# Side-chain replacements in a nanobody against a DUF3828 protein

The target is a DUF3828 domain-containing protein from Weeksellaceae.

Target sequence: MKKFILPVILLSFVTSCNSNNSSSSSTENKVENEVKDSVKPSDVNYNVALDFMNNYVDYIMDTIGKINQDEYNKQNELLTQSFKDRYKFVQDSAYKVEPEVGLDFDPIVDGQDFPDKGFKIKSIDKATGLVTLQGIDWQDFEVILKVVNENNKSLVNGSGIINIPTDKQAKR

Starting nanobody sequence: QLQLVESGGGLVQAGGSMRLSCAASGSTFTDAIGWHRQAPGKQRELVAAILGDRANYDDSVKGRFTISRDNTKNTVYLQMNSLKVEDTAVYYCARWNVLLPQRVYWGQGTQVTVSS

The predicted pose of the binder on its target:
């Protein structure tokens, strides 16, 4: 059980019960024959979760010359501002508790390890916007992302422990 | 036990080639293994790394250096071609988990000297 034992979580463990973003069932009574990667303007494109995470795996795998994580997040057009702010808060809080290392796992993949061949979609819960990804060559490795619609764009609002309620995070 | 043992350094003329080896036992697939170099009076800089099947290079060595891995020997190789005087440095094999990059395990270093 190699989660981590740093007490960072106790500081900001306000997985706030505030809300799920999608509280009402909307009618999907129209066009559902869409192929992946194709999104009508009024539909949520849950494939942004996969696009974000596989781009993130590529970013992790680029071991030389990559921009730092904070700058990567700032430039990432698939992320909500809430994601960027929460990530920074989690990391800053972790460094206050453990100044040399901060978190001892990556909060976006929620792990000390990751599927280096990337992920595929396992399931989508449209009522909550939660998308479960699983590793392509590591199918027991699951990670939960949250997709929201902001200003007619589908964006990633949560991943791993970032903006994902504790009881909805992947089991480790 | 995490051990990194470099070999292969020495003296070479500019334009020449050299191959460094790093024996690295006990790695996992999220461990990057690569070479940093430190020229006199400069800070140590990462120039090539391999993670899984993916090789990455600093712009100063792209096209001239090739990093590769032989998993049957737990050894990573750095083939350095078209060497320049500016490549003169101590080359350190290093190993780290890319999700936890603060903890780097270093080899002892091997001198590479490129003469004009």

All structures and binding outcomes here are computed predictions, not measurements.

## R54L

In the presence of R54L, predicted binding is greatly diminished. In the parent, the best design so far, R54 of CDR2 forms a salt bridge with target D58 and rests against target M61. The mutant cannot be placed reliably on the target. Leucine keeps a hydrocarbon surface but has no charge, so the missing ion pair is a likely cause.

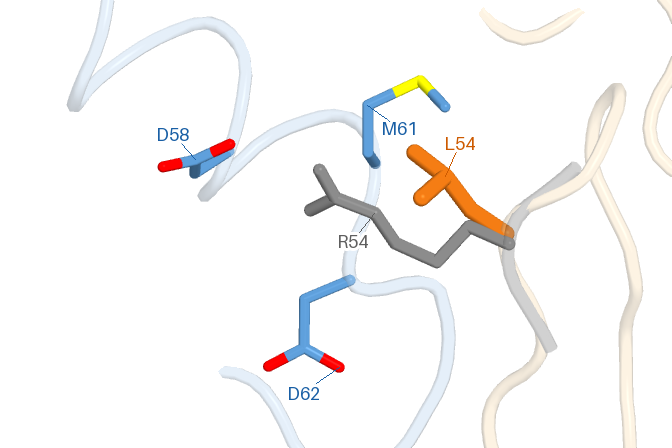
R54L laid onto the parent's pose, with the old side chain gray, the new one orange and target D58, M61 and D62 blue. In every panel, a dashed line is a polar contact in that particular model; a bond that most other predictions lack is treated as absent in the text.

## R103F

As for R103F, the binder is predicted to bind far worse. R103 in CDR3 only grazes target V101, yet phenylalanine here leaves the complex without a dependable binding mode. So faint a contact does not explain a loss this large.

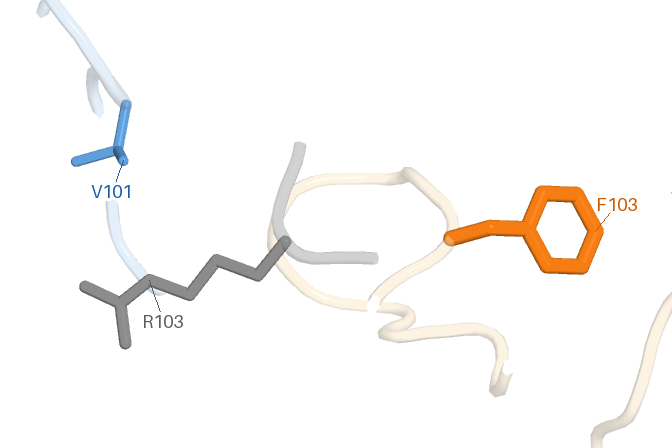
R103F laid onto the parent's pose, beside target V101.

## L99Q

In silico, the L99Q mutant's affinity falls far below the parent's. L99 in CDR3 nestles among target I60, D106, Q112, D113 and F114, and no convincing complex emerges with glutamine. Although several of these neighbors are polar, I60 and F114 probably call for a hydrophobic partner, and an amide is costly to withdraw from water.

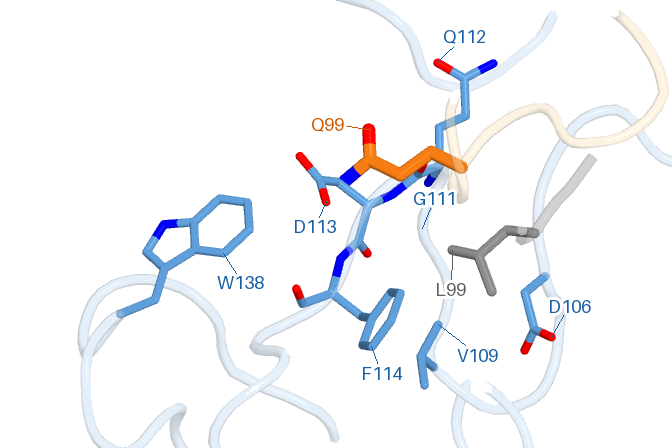
L99Q laid onto the parent's pose, among target residues including D106, Q112, D113 and F114.

## R54Q

When R54Q is modeled, the complex is destabilized. Glutamine loses the salt bridge to target D58 and only brushes target M61. The neighboring bridge between binder D53 and target K117 also disappears, and new contacts from binder Q102 and R103 to target V101 do not compensate. Polarity alone seems a poor substitute for arginine's charge and reach.

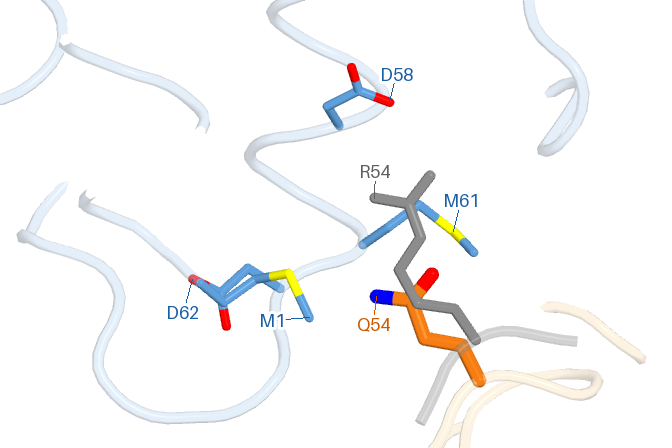
R54Q with target residues including D58, M61 and D62.

## L51F

With L51F, predicted binding appears essentially unaffected. L51 in CDR2 lies against target M61 and T63. Phenylalanine keeps M61 and trades T63 for target F114, while binder R103 settles against target V101. The site seems to have room for a ring without rewarding it, and the parent keeps leucine.

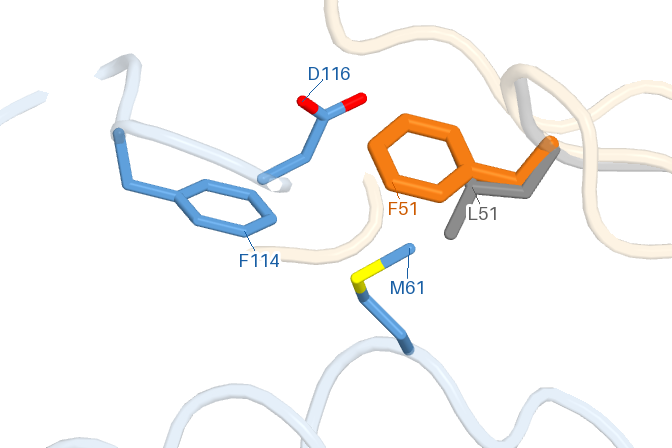
L51F with target M61, F114 and D116, the old binder laid onto the new pose.

## I33M

As for I33M, the binder ends up with better predicted binding, and this mutant becomes the parent. Neither isoleucine nor methionine at this CDR1 position touches the target consistently, so the contacts leave the gain unexplained. The flexible, unbranched methionine may alter packing within the nanobody.

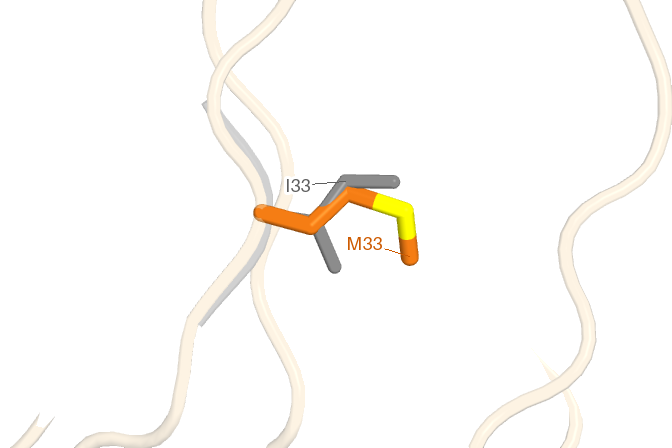
I33M, the old binder laid onto the new pose, with no target residue near enough to draw.

## L51I

The L51I mutant's computed affinity is on par with the parent's, and the replacement is not kept. In this parent, binder L51 touches target M61, and isoleucine adds target T63. However, two hydrogen bonds go: binder R54 to the backbone of target D58, and binder N56 to target T63. The added packing and the polar losses may cancel.

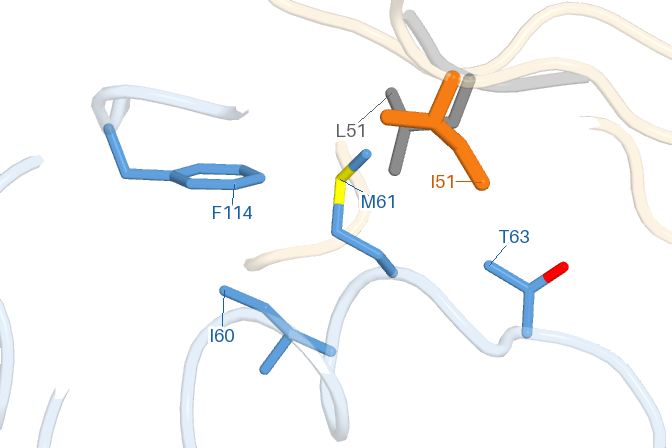
L51I with target I60, M61, T63 and F114.

## T30S+L99V

When T30S+L99V is modeled, the complex is less stable. In CDR1, serine retains threonine's contacts with target D113 and F114 and adds hydrogen bonding to D113. Binder F29 also gains a backbone hydrogen bond to D113 and a contact with target W138.

In CDR3, the shorter valine still meets target D106, Q112 and F114 but no longer reaches I60 or D113, and binder L100 leaves target F105. Lost hydrophobic packing plausibly outweighs the new hydrogen bonds, though neither replacement is tested alone.

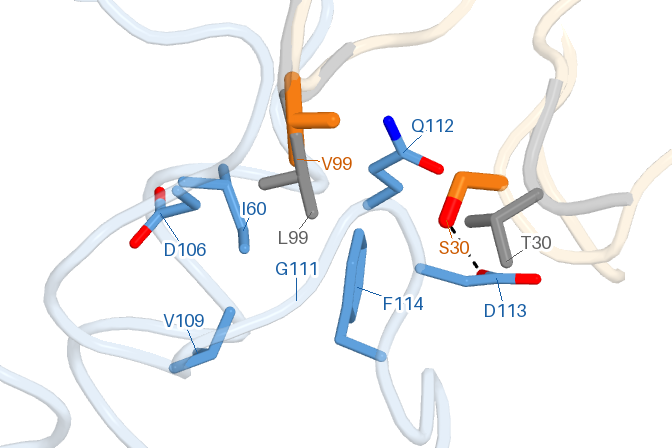
T30S+L99V with target residues including I60, D106, Q112, D113 and F114.

## D58Y

In the presence of D58Y, predicted binding appears diminished. This is the binder's own D58, in CDR2, and both aspartate and tyrosine merely skim target I64. The ring finds no extra packing, and the contacts offer no clear reason for the decline.

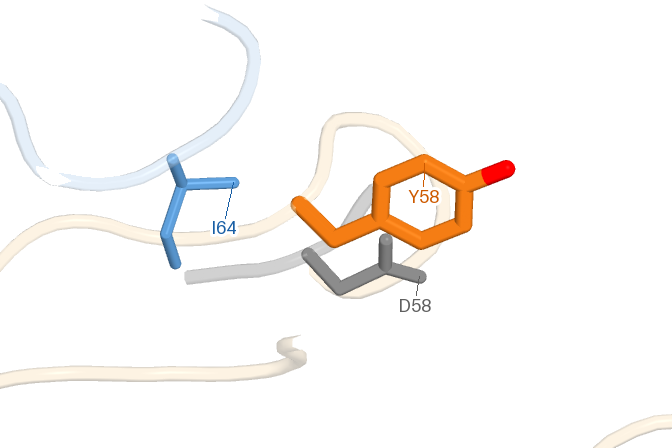
Binder replacement D58Y beside target I64.

## D53S

As for D53S, the binder is expected to bind far worse. D53 in CDR2 forms a salt bridge with target K117, whereas the short, neutral serine makes no lasting contact. Together with the mutants at binder position 54, this suggests that CDR2 depends on adjacent, opposite charges, each matched to a partner on the target.

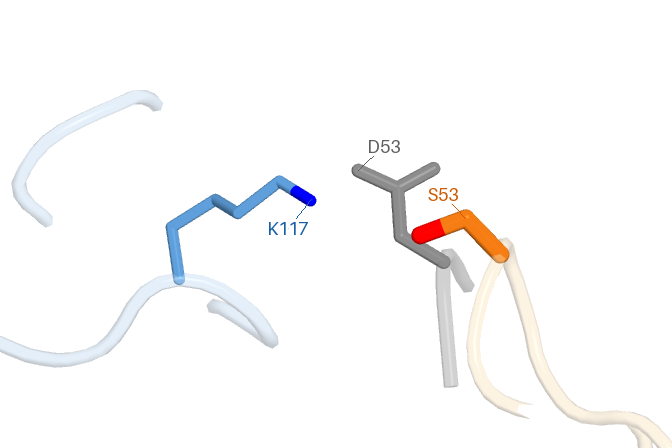
D53S beside target K117.

## V98P+R103K

In silico, the V98P+R103K mutant's affinity improves over the parent's, and both CDR3 replacements are carried forward alongside I33M. Valine touches target F114, while proline touches both F114 and I60. Binder L99 also reaches target V109 and binder A49 meets target I64, although binder R54 loses its hydrogen bond to the backbone of target D58.

Proline restricts the backbone and may hold the loop in a shape that suits this hydrophobic patch. Neither arginine nor lysine at binder position 103 makes a steady contact, but the gain cannot be assigned to either replacement alone.

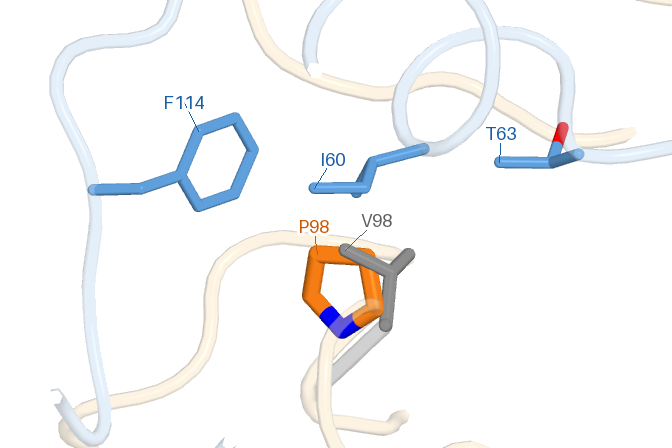
V98P with target I60, T63 and F114.

## D53P+R54N

Modeling D53P+R54N destabilizes the complex. The salt bridges to target K117 and D58 both vanish, proline and asparagine make only glancing contact with target M61, and binder A49 comes away from target I64. The result fits a need for the CDR2 charges. The contacts do not explain why the penalty is milder than that of D53S on the previous parent.

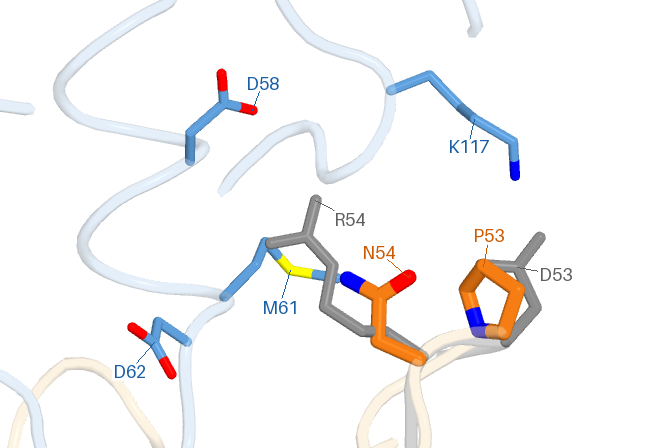
D53P+R54N with target D58, M61, D62 and K117.

## L100M

With L100M, predicted binding appears about the same, and leucine stays. L100 in CDR3 lies against target D104 and F105, while methionine keeps D104 and exchanges F105 for target Q112. A flexible hydrophobic side chain of similar size seems able to find comparable packing here.

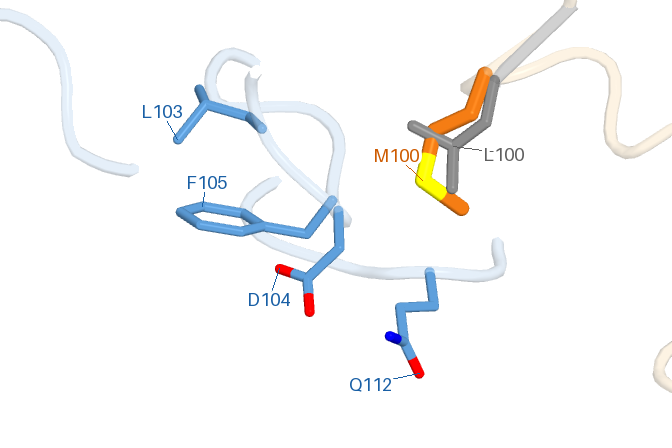
L100M with target L103, D104, F105 and Q112.

## L99K

As for L99K, predicted binding ends up far worse. The parent's L99 is surrounded by target I60, D106, V109, Q112, D113 and F114, and the lysine mutant has no trustworthy placement. The nearby aspartates might look like partners for a positive charge, but the cost of burying it among hydrophobic side chains probably dominates.

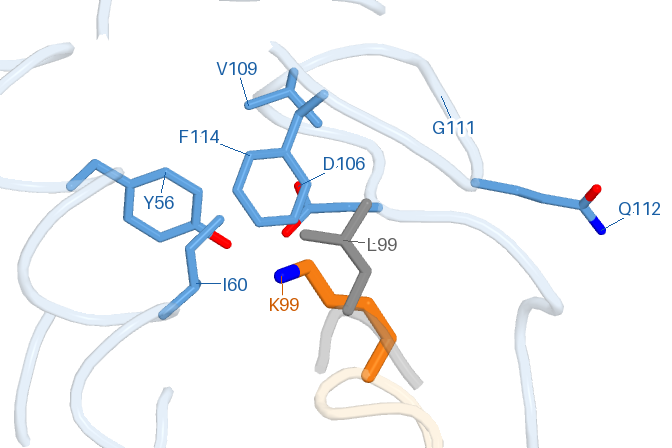
L99K with target residues including I60, D106, V109, Q112 and F114.

## N97S

The N97S mutant's computed affinity declines steeply relative to the parent's. N97 in CDR3 hydrogen-bonds to the backbone of target Q112, a residue that serine hardly reaches. Binder A49 also loses target I64, and binder L100 loses target F105. Serine can form hydrogen bonds but seems too short for this one, which may help seat the loop.

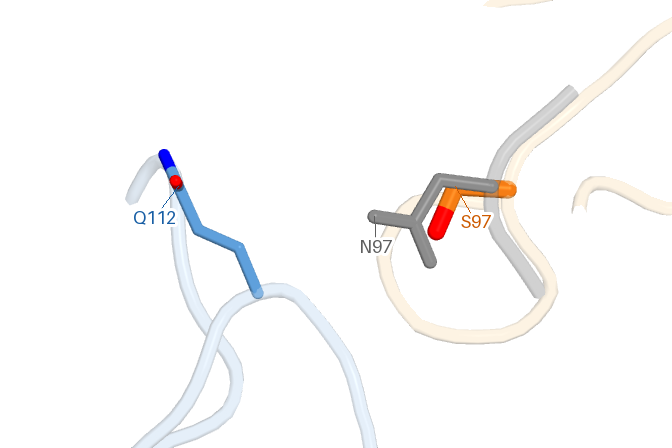
N97S beside target Q112.

## L99N

When L99N is modeled, the complex is severely destabilized. Leucine's snug fit against target I60, V109, F114 and their neighbors gives way to an uncertain binding mode. Asparagine is close to leucine in size and branching, so this result, like those for glutamine and lysine, points to polarity as the problem.

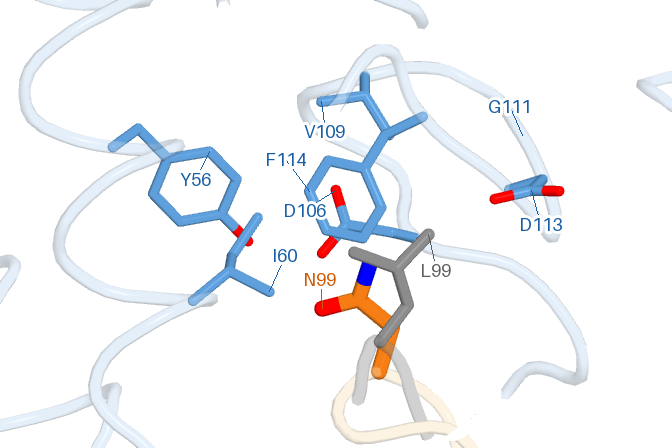
L99N laid onto the parent's pose, among target residues including I60, D106, V109 and F114.

## L51I on the I33M+V98P+R103K parent

In the presence of L51I, predicted binding appears enhanced, and the mutant becomes the parent. Leucine and isoleucine both rest on target M61 and T63. Nearby, binder N56 gains contact with target D62 and loses its hydrogen bond to T63, while binder A49 leaves target I64.

These shifts do not clearly account for the gain. The same replacement is neutral before V98P+R103K is added, which suggests that the value of isoleucine's branching depends on the rest of the binder.

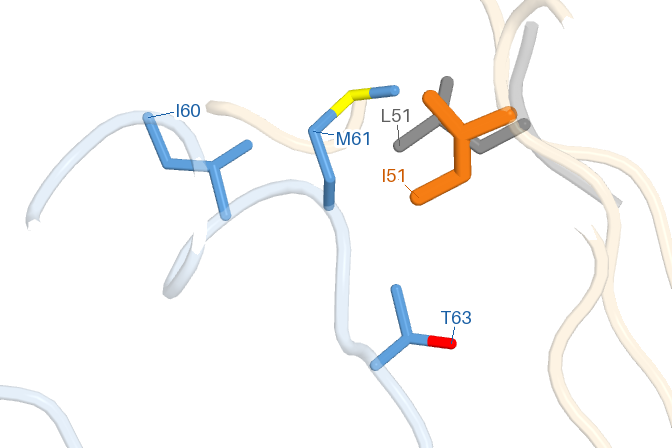
L51I with target I60, M61 and T63.

## N97S on the parent carrying L51I

As for N97S on this parent, the binder is again predicted to bind far worse. The hydrogen bond to the backbone of target Q112 is lost, serine finds no stable contact, and binder P98 parts from target I60. On both parents, shortening this side chain also costs packing elsewhere in CDR3, which supports an anchoring role for N97.

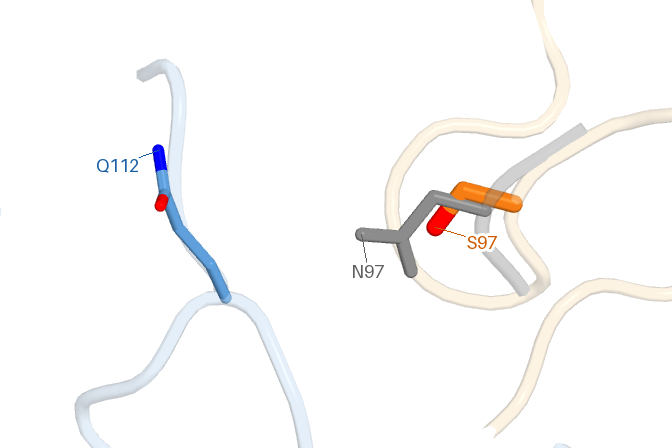
N97S with target Q112.

## The final design: I33M+L51I+V98P+R103K

The best design carries I33M+L51I+V98P+R103K. Its predicted binding is far better than that of the starting nanobody, and its interface is modeled with confidence.

Final sequence: QLQLVESGGGLVQAGGSMRLSCAASGSTFTDAMGWHRQAPGKQRELVAAIIGDRANYDDSVKGRFTISRDNTKNTVYLQMNSLKVEDTAVYYCARWNPLLPQKVYWGQGTQVTVSS

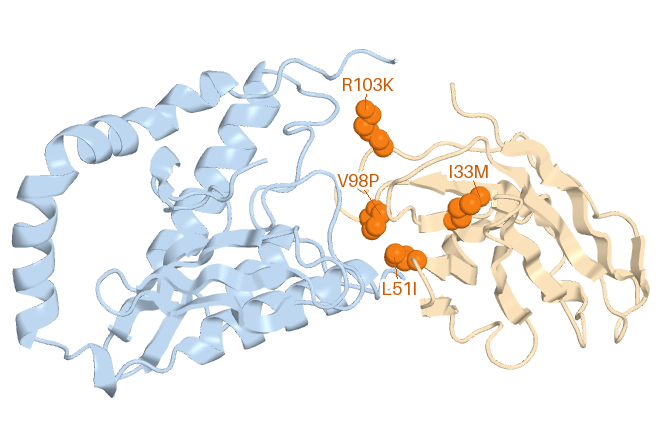
The final complex, with the target pale blue, the binder pale orange and the side chains of I33M+L51I+V98P+R103K as orange spheres.

## What the predictions favor

In CDR3, the predictions favor a hydrophobic stretch held by a polar anchor. Binder L99 sits against target I60, V109 and F114 and their polar neighbors. It is flanked by P98, on target I60 and F114, and by L100, on target D104 and F105, with methionine serving about as well at position 100. Binder N97 supplies an amide that reaches the backbone of target Q112, and binder Q102 bonds to the backbone of target V101.

In CDR2, they favor complementary charges: binder D53 for target K117, and binder R54 for target D58 and, in the final design, D62. Binder position 51 accepts several hydrophobic side chains against target M61, with isoleucine ahead of leucine once V98P+R103K is present. Binder N56 bonds to the backbone of target M61 and T63, and framework L46 rests on target I64, though neither is tested by replacement. Methionine at binder position 33 is favored without steady contact.

The replacements to avoid are polar or charged residues at binder position 99, serine at 97, and neutral residues at 53 or 54. Valine at 99 is suspect, although it is tested only with T30S. Phenylalanine at binder position 103 and tyrosine at 58 also lower predicted binding, so a faint contact with this target does not make a position safe to change.